# Minibinder interface with an XRE family transcriptional regulator

The target is an XRE family transcriptional regulator.

Target sequence: METLRETGTESTAHADTVQKNVADIARFLQENFGQRLAAFVAGIEDPKQVGKWCSGQNSPRIDSELRLRAAYQVFRMIALAENPHTARAWMIGMNPQLEDDSPVQAIAEDRHKDVMAAARSYIKGDL

Starting minibinder: MYEKAKRREEKILNELLRELGMTDEEFRGLSDEEKEELKRRAKEAGDDKSVNLVKDLQIFYELLPEFKVFYERLAREHAERGGQ

The predicted pose of the binder on its target:
């Protein structure tokens, strides 16, 4: 559909569009990881807040929203390359490329670029 | 690395079980129908926390065999990096 050069420029606009659907992203993450882990990746302590995001009753703060979107993007990358079960295991497993932190931990610490790089490495070099 | 990762998983699992008030053996011993009944009863009581704890535990236990395979593969690849 689009060239790599065009997608690089449009990524920012596309990301802004995806931000409008945060309730759907929260629901997706809750369904795949459960409410407790979705809260952890977003950097909040109260899992019930995730449920309120899912229903649209509340909206996450910008830092939590960015974490949820990073988690969604990287999950989709691994799931499309392999399968959703592997993607879930990868997200919570210790990753040497992330200093033995899990991708979920790294996202909670706002290390999103490192997590994307780790996901690309996994897809290309790890089976 | 495996032992450290296994401890992290066990800690998460035990925290979920503790909050639900069940042991690993008790939860594993539940049939699928019994797990659905737990969620139904909790939902009727307005106890959304317990509904989500059961859901989270179900997801975690479904991940365990895949997680084991993932770590075994990771360890195999790590050992092969320096060897020949």
């Amino acid at each position: 559909m689009e060239t790599l050069r065009e997608t690089g420029t449009e990524s920012t606009a596309h990301a802004d569009t995806v931000q409008k659907n945060v309730a759907d992203i929260a629901r997706f993450l809750q369904e795949n990881f459960g409410q407790r882990l979705a809260a952890f990746v977003a950097g909040i302590e109260d899992p019930k807040q995730v449920g309120k995001w899912c229903s649209g009753q509340n909206s996450p703060r910008i830092d939590s929203e960015l974490r949820l979107r990073a988690a969604y993007q990287v999950f989709r990358m691994i799931a499309l390359a392999e399968n959703p079960h592997t993607a879930r295991a990868w997200m919570i497993g210790m990753n040497p490329q992330l200093e033995d932190d899990s991708p979920v931990q790294a996202i909670a610490e706002d290390r999103h670029k490192d997590v994307m790089a780790a996901a690309r490495s996994y897809i290309k070099g790890d089976l | 690395m495996y032992e450290k990762a296994k401890r992290r998983e066990e800690k998460i699992l035990n925290e979920l079980l503790r909050e639900l008030g069940m042991t690993d053996e008790e939860f594993r011993g539940l049939s699928d129908e019994e797990k659905e009944e737990l969620k139904r009863r909790a939902k009727e009581a307005g106890d959304d926390k317990s509904v989500n704890l059961v859901k989270d535990l179900q997801i975690f236990y479904e991940l365990l065999p895949e997680f084991k395979v993932f770590y075994e593969r990771l360890a195999r690849e790590h050992a092969e990096r320096g060897g020949q």

All structures and binding changes described here are computational predictions, and none has been confirmed by measurement.

## The binder's N-terminus and helix 4

The first trial, Met1Ser, changes a binder loop residue that only grazes target Met94. In the model, it appears to impair binding relative to the starting design, which remains the baseline. The variant has no reliable pose, and so faint an original contact does not explain the loss.

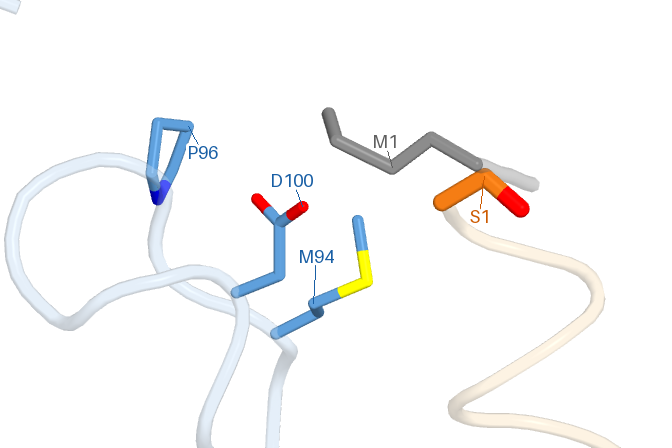
Met1Ser, with the old side chain in gray, the new one in orange and target Met94, Pro96 and Asp100 in blue. Dashes in these pictures mark polar contacts in a single prediction; the text follows the consensus of the predictions, so the two can differ.

Arg73Leu, on helix 4, replaces a residue that forms a salt bridge with target Glu82 and a hydrogen bond to target Tyr122. Relative to the baseline, it is predicted to bind far worse and is dropped. The binder cannot be placed with confidence, plausibly because leucine can supply neither polar interaction.

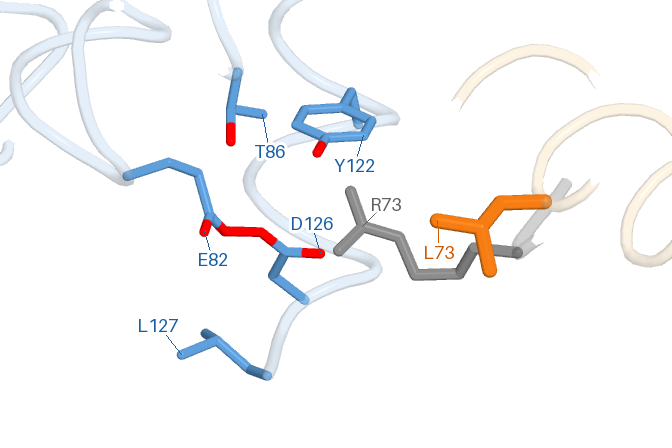
Arg73Leu beside target Glu82, Thr86 and Tyr122.

Leu63Tyr enlarges a helix 4 side chain that rests against target Arg88. The mutation appears to impair predicted binding severely and is set aside. No dependable pose emerges, but a rigid ring may be too bulky for this site.

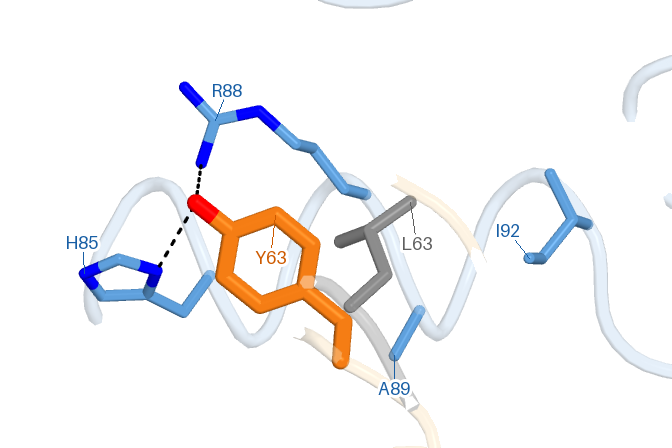
Leu63Tyr near target His85, Arg88, Ala89 and Ile92.

## Helix 1 near target Val104

Arg8Phe puts an aromatic ring on helix 1, where the arginine just brushes target Ser102. Modeled binding improves, and this variant becomes the baseline. Phe8 packs against target Val104, which suggests that this patch suits a hydrophobic side chain better than a charged one.

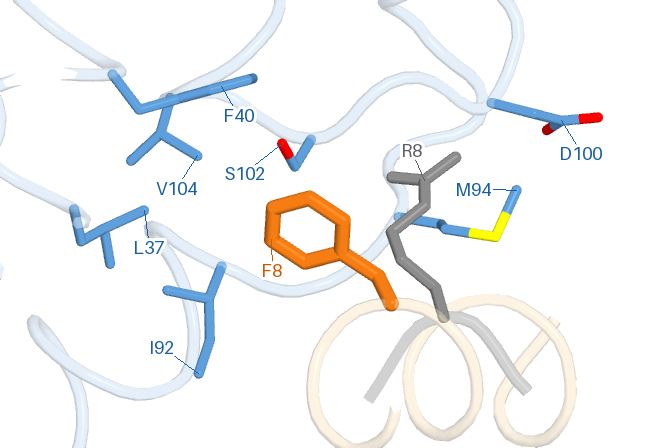
Arg8Phe among target Leu37, Phe40, Ser102 and Val104.

## Along helix 4

Glu66Pro replaces a binder glutamate that lies against target His85, hydrogen-bonds to it and forms a salt bridge with target Arg88. The variant is expected to bind far worse than the baseline, so Glu66 stays. Its pose is uncertain. Proline cannot make those polar contacts and, lacking a backbone NH, probably disturbs the helix too.

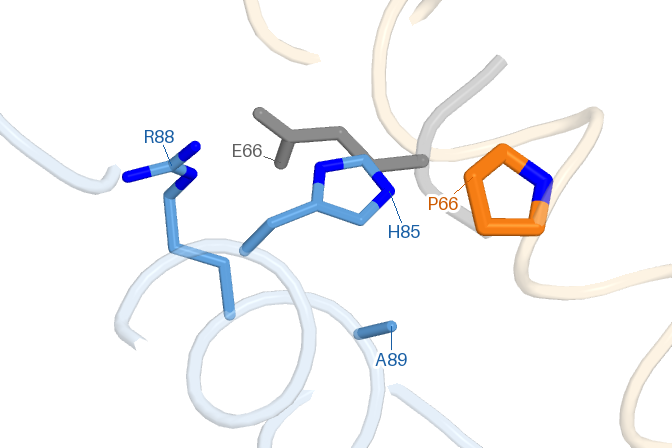
Glu66Pro beside target His85, Arg88 and Ala89.

Asp56Leu changes a binder residue that sits against target Gly34 and Gln35 and hydrogen-bonds to the backbone of target Gln35 and Arg36. It appears to weaken predicted binding and is not kept. The binder adopts a different pose, with Leu56 against target Phe40 and Ile92. The aspartate's hydrogen bonds likely help set the original orientation.

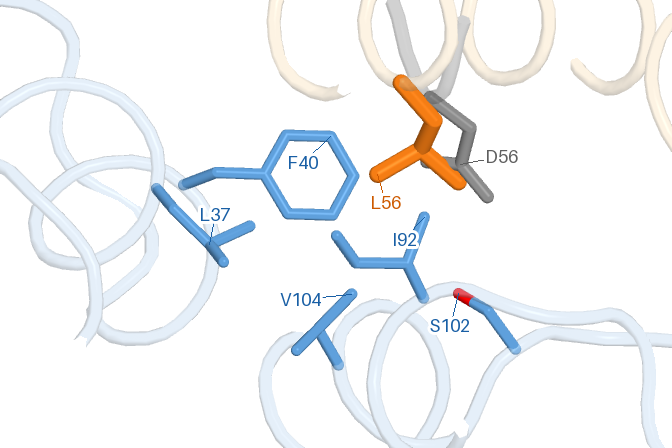
Asp56Leu near target Leu37, Phe40 and Ile92, with the old binder laid onto the new pose.

Phe67Leu trims a binder side chain that contacts target Ile92 and Gly93. In the model it enhances binding greatly, making Arg8Phe/Phe67Leu the baseline. Leu67 meets target Ala89 and Ile92, and binder Leu63 now reaches that isoleucine as well. The smaller side chain may let helix 4 settle more snugly.

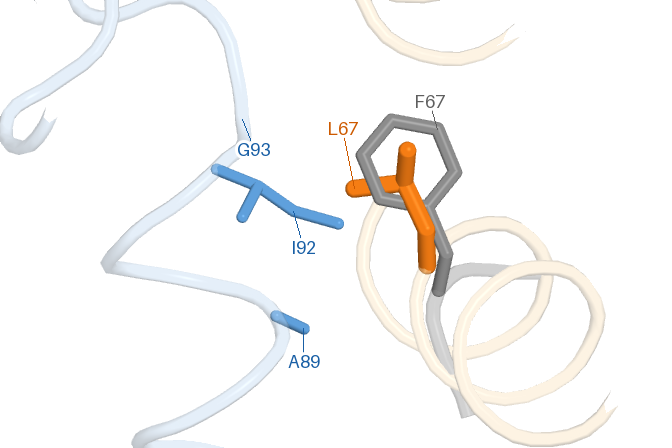
Phe67Leu with target Ala89, Ile92 and Gly93.

Leu63Met alters the binder leucine that now touches target Arg88 and Ile92. Relative to the baseline, it is predicted to bind about the same, so leucine stays. Met63 keeps both contacts and adds target Phe33. A flexible, nonpolar side chain of similar size seems to do the same job.

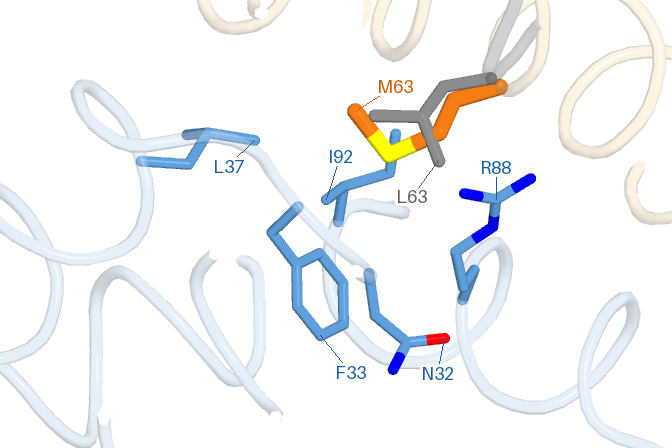
Leu63Met among target Phe33, Arg88 and Ile92.

Tyr71Phe removes the hydroxyl from a binder residue that lies on target Gly93 and hydrogen-bonds to the backbone of target Met94. It appears to have little effect on computed binding and is not adopted. Phe71 still covers target Gly93, so the lost hydrogen bond probably contributes little.

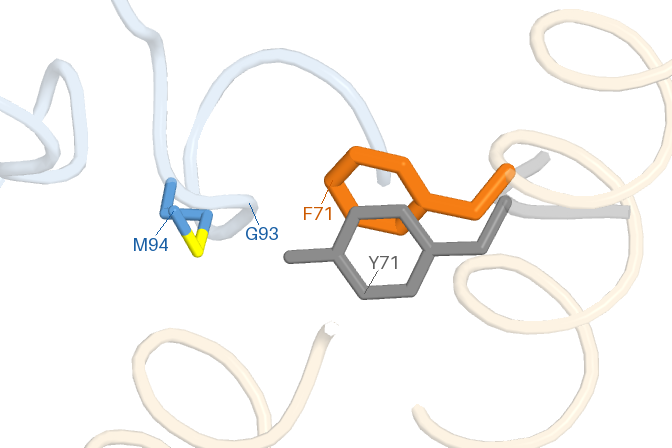
Tyr71Phe beside target Gly93 and Met94.

Leu63Lys introduces a positive charge where the binder's leucine contacts target Arg88 and Ile92. Modeled binding falls sharply, and the baseline stands. There is no trustworthy pose to inspect, but a charge is probably costly in this nonpolar contact, and the target's arginine may also repel it.

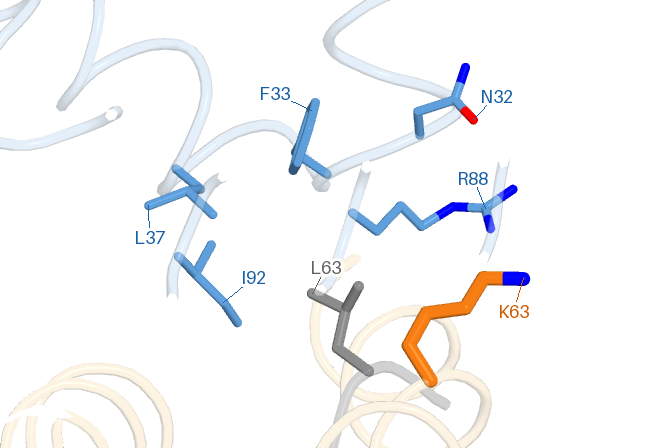
Leu63Lys among target Phe33, Leu37, Arg88 and Ile92.

## The first turns of helix 1

Phe8His swaps the binder ring that, in the current baseline, nestles against target Leu37, Phe40 and Gln105. The variant is expected to bind worse, so Phe8 is retained. His8 makes no lasting contact, and the salt bridge from binder Glu15 to target Arg36 is lost. Like arginine, histidine seems too polar for this patch.

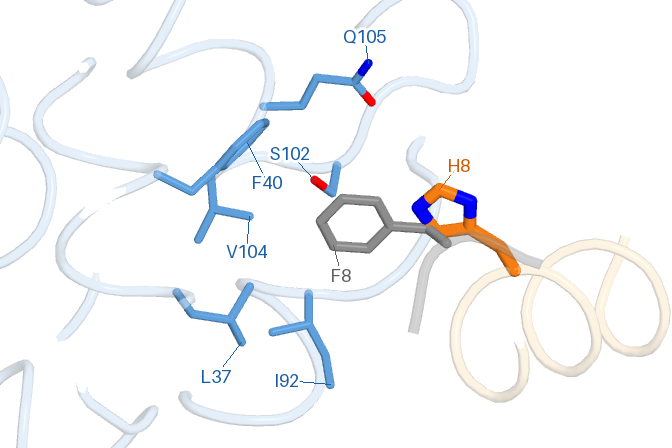
Phe8His near target Leu37, Phe40, Val104 and Gln105.

Lys4Phe replaces a binder lysine that touches target Met94 and Asp100 and forms a salt bridge with target Asp101. It appears to leave predicted binding about the same and is not carried forward. Phe4 finds no consistent partner, which suggests that the lysine's contacts add little, as is common for exposed salt bridges.

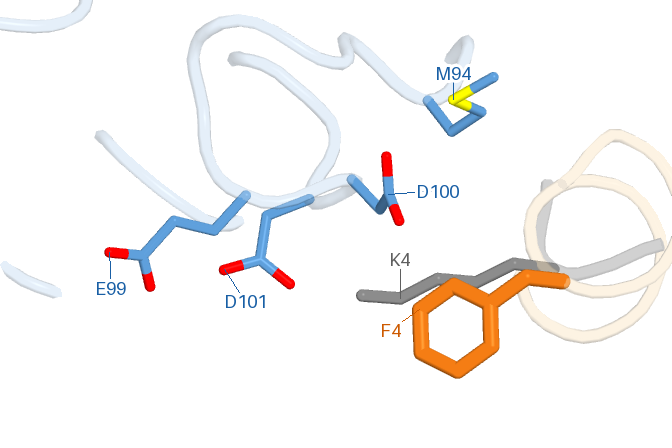
Lys4Phe beside target Met94, Asp100 and Asp101.

## Around target Arg88 and Ile92

Leu63Asp places a negative charge at the binder position that packs against target Arg88 and Ile92. In the model it impairs binding severely, and Leu63 stays. Asp63 does form a salt bridge with target Arg88, but it no longer touches target Ile92, and binder Glu62 and Glu66 lose their own bridges to that arginine. Glu66 also trades its hydrogen bond with target His85 for one with target Thr86. The new charge pair apparently cannot repay the lost packing and displaced polar contacts.

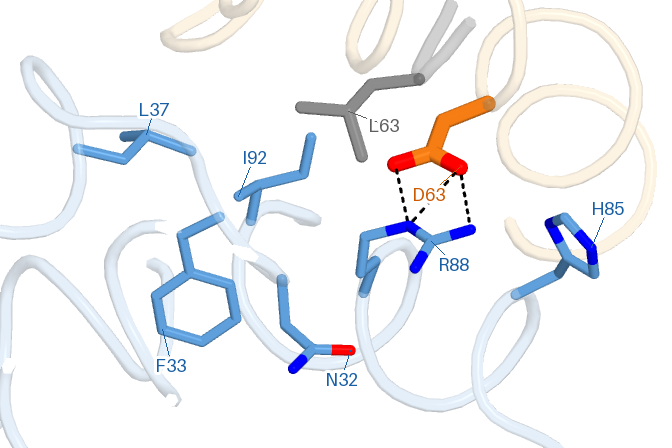
Leu63Asp among target His85, Arg88 and Ile92.

Glu9Leu changes a helix 1 residue with no persistent target contact. Relative to the baseline, it is predicted to bind better and is carried forward. Leu9 reaches target Ile92, and binder Ile12 gains contact with target Arg36. Meanwhile, binder Asn52 loses its hydrogen bond to target Gln35, and binder Leu67 loses contact with target Ala89 and Ile92. The added packing along helix 1 seems to outweigh these losses.

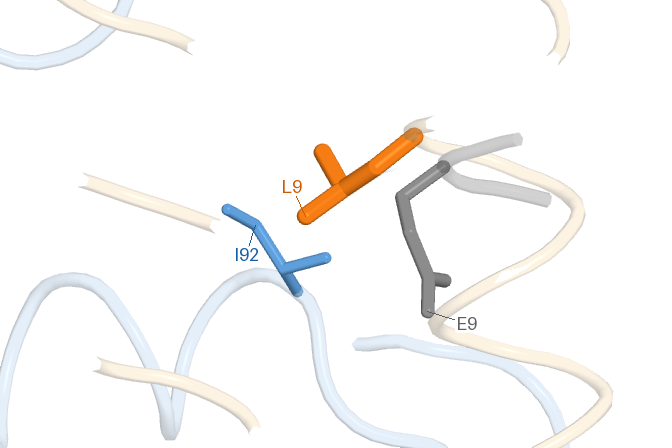
Glu9Leu next to target Ile92.

Leu9Trp enlarges the binder side chain now resting on target Ile92. It appears to reduce computed binding, so Leu9 remains. Trp9 contacts target Leu37, Phe40, Ile92 and Val104 and hydrogen-bonds to the backbone of that isoleucine, which binder Leu67 also touches again. However, binder Phe8 loses target Leu37 and Val104, and binder Ile12 loses target Arg36. The large ring probably competes for a patch that Phe8 already fills.

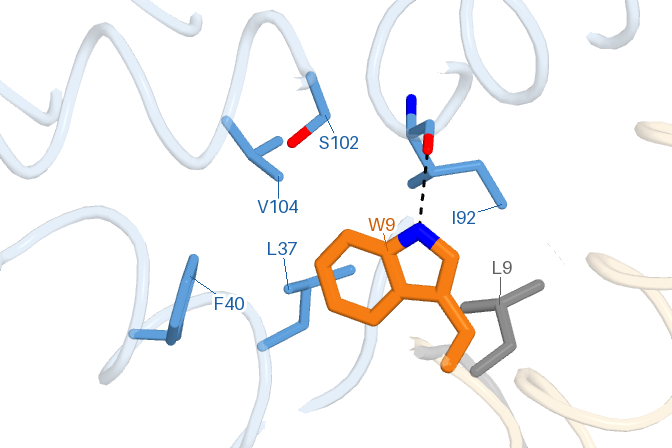
Leu9Trp among target Leu37, Phe40, Ile92 and Val104.

Glu62Pro replaces a helix 4 glutamate that forms a salt bridge with target Arg88. Modeled binding is far worse, and the mutation is dropped. Pro62 only skims the arginine, and binder Asn52 parts from target Gln35, although binder Ala5, Ile59 and Leu67 gain contacts with target Gly93, Gly34 and Ile92, respectively. The lost salt bridge and strain in the helix may both contribute, and this trial cannot separate them.

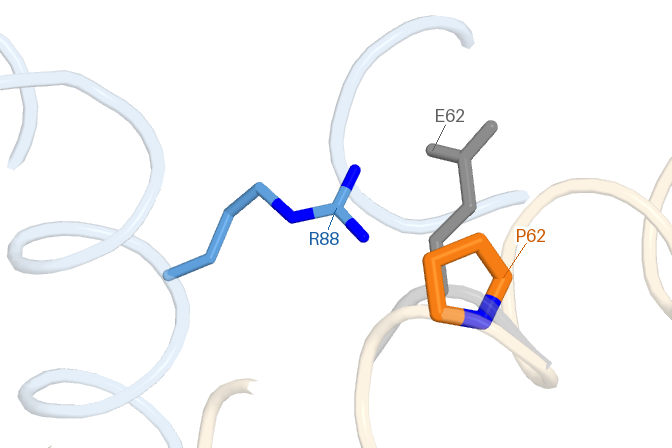
Glu62Pro next to target Arg88.

## Helix 4 at target Gln35

Asn52Asp gives a negative charge to a binder residue that leans on target Gln35. The variant is predicted to bind about as well as the baseline, which is kept. Asp52 makes the same contact, so the site seems indifferent to the choice of amide or carboxylate.

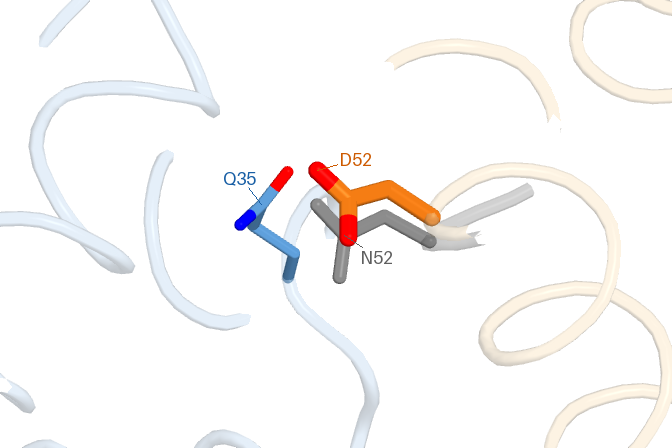
Asn52Asp next to target Gln35.

## The whole interface

The best design in the series is Arg8Phe/Glu9Leu/Phe67Leu. It is predicted to bind far better than the starting design, and its interface is modeled with confidence.

Final minibinder: MYEKAKRFLEKILNELLRELGMTDEEFRGLSDEEKEELKRRAKEAGDDKSVNLVKDLQIFYELLPELKVFYERLAREHAERGGQ

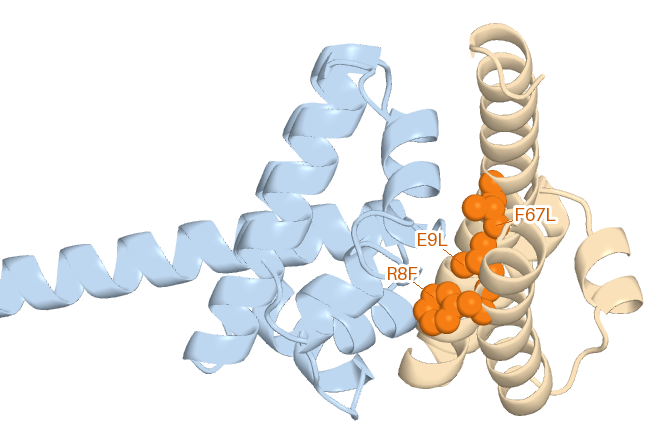
The final complex, with the target in pale blue, the binder in pale orange and the Arg8Phe/Glu9Leu/Phe67Leu side chains as orange spheres.

On binder helix 1, the predictions favor hydrophobic side chains sized to share the surface: Phe8 against target Leu37, Phe40 and Val104, and Leu9 against target Ile92. On helix 4, they favor a medium-sized nonpolar residue, leucine or methionine, at position 63. They also prefer leucine to phenylalanine at position 67, perhaps for its smaller bulk, since Leu67 has no steady target contact in the final model. Binder Phe70 lies against target Thr86, Ala89, Trp90 and Tyr122, but no trial tests it.

Around this packing, the predictions favor keeping the binder's polar anchors: Asp56 for the backbone of target Gln35 and Arg36, and Arg73 for target Glu82 and Tyr122. Binder Glu62 and Glu66, which pair with target Arg88, also look worth keeping, though only proline is tried in their place. Binder Met1 is preferred to serine for no clear reason, while positions 4, 52 and 71 tolerate the mutations tried.

The predictions disfavor proline within helix 4, a charge or a bulky ring at binder position 63, a polar residue at position 8, and a side chain at position 9 large enough to displace Phe8.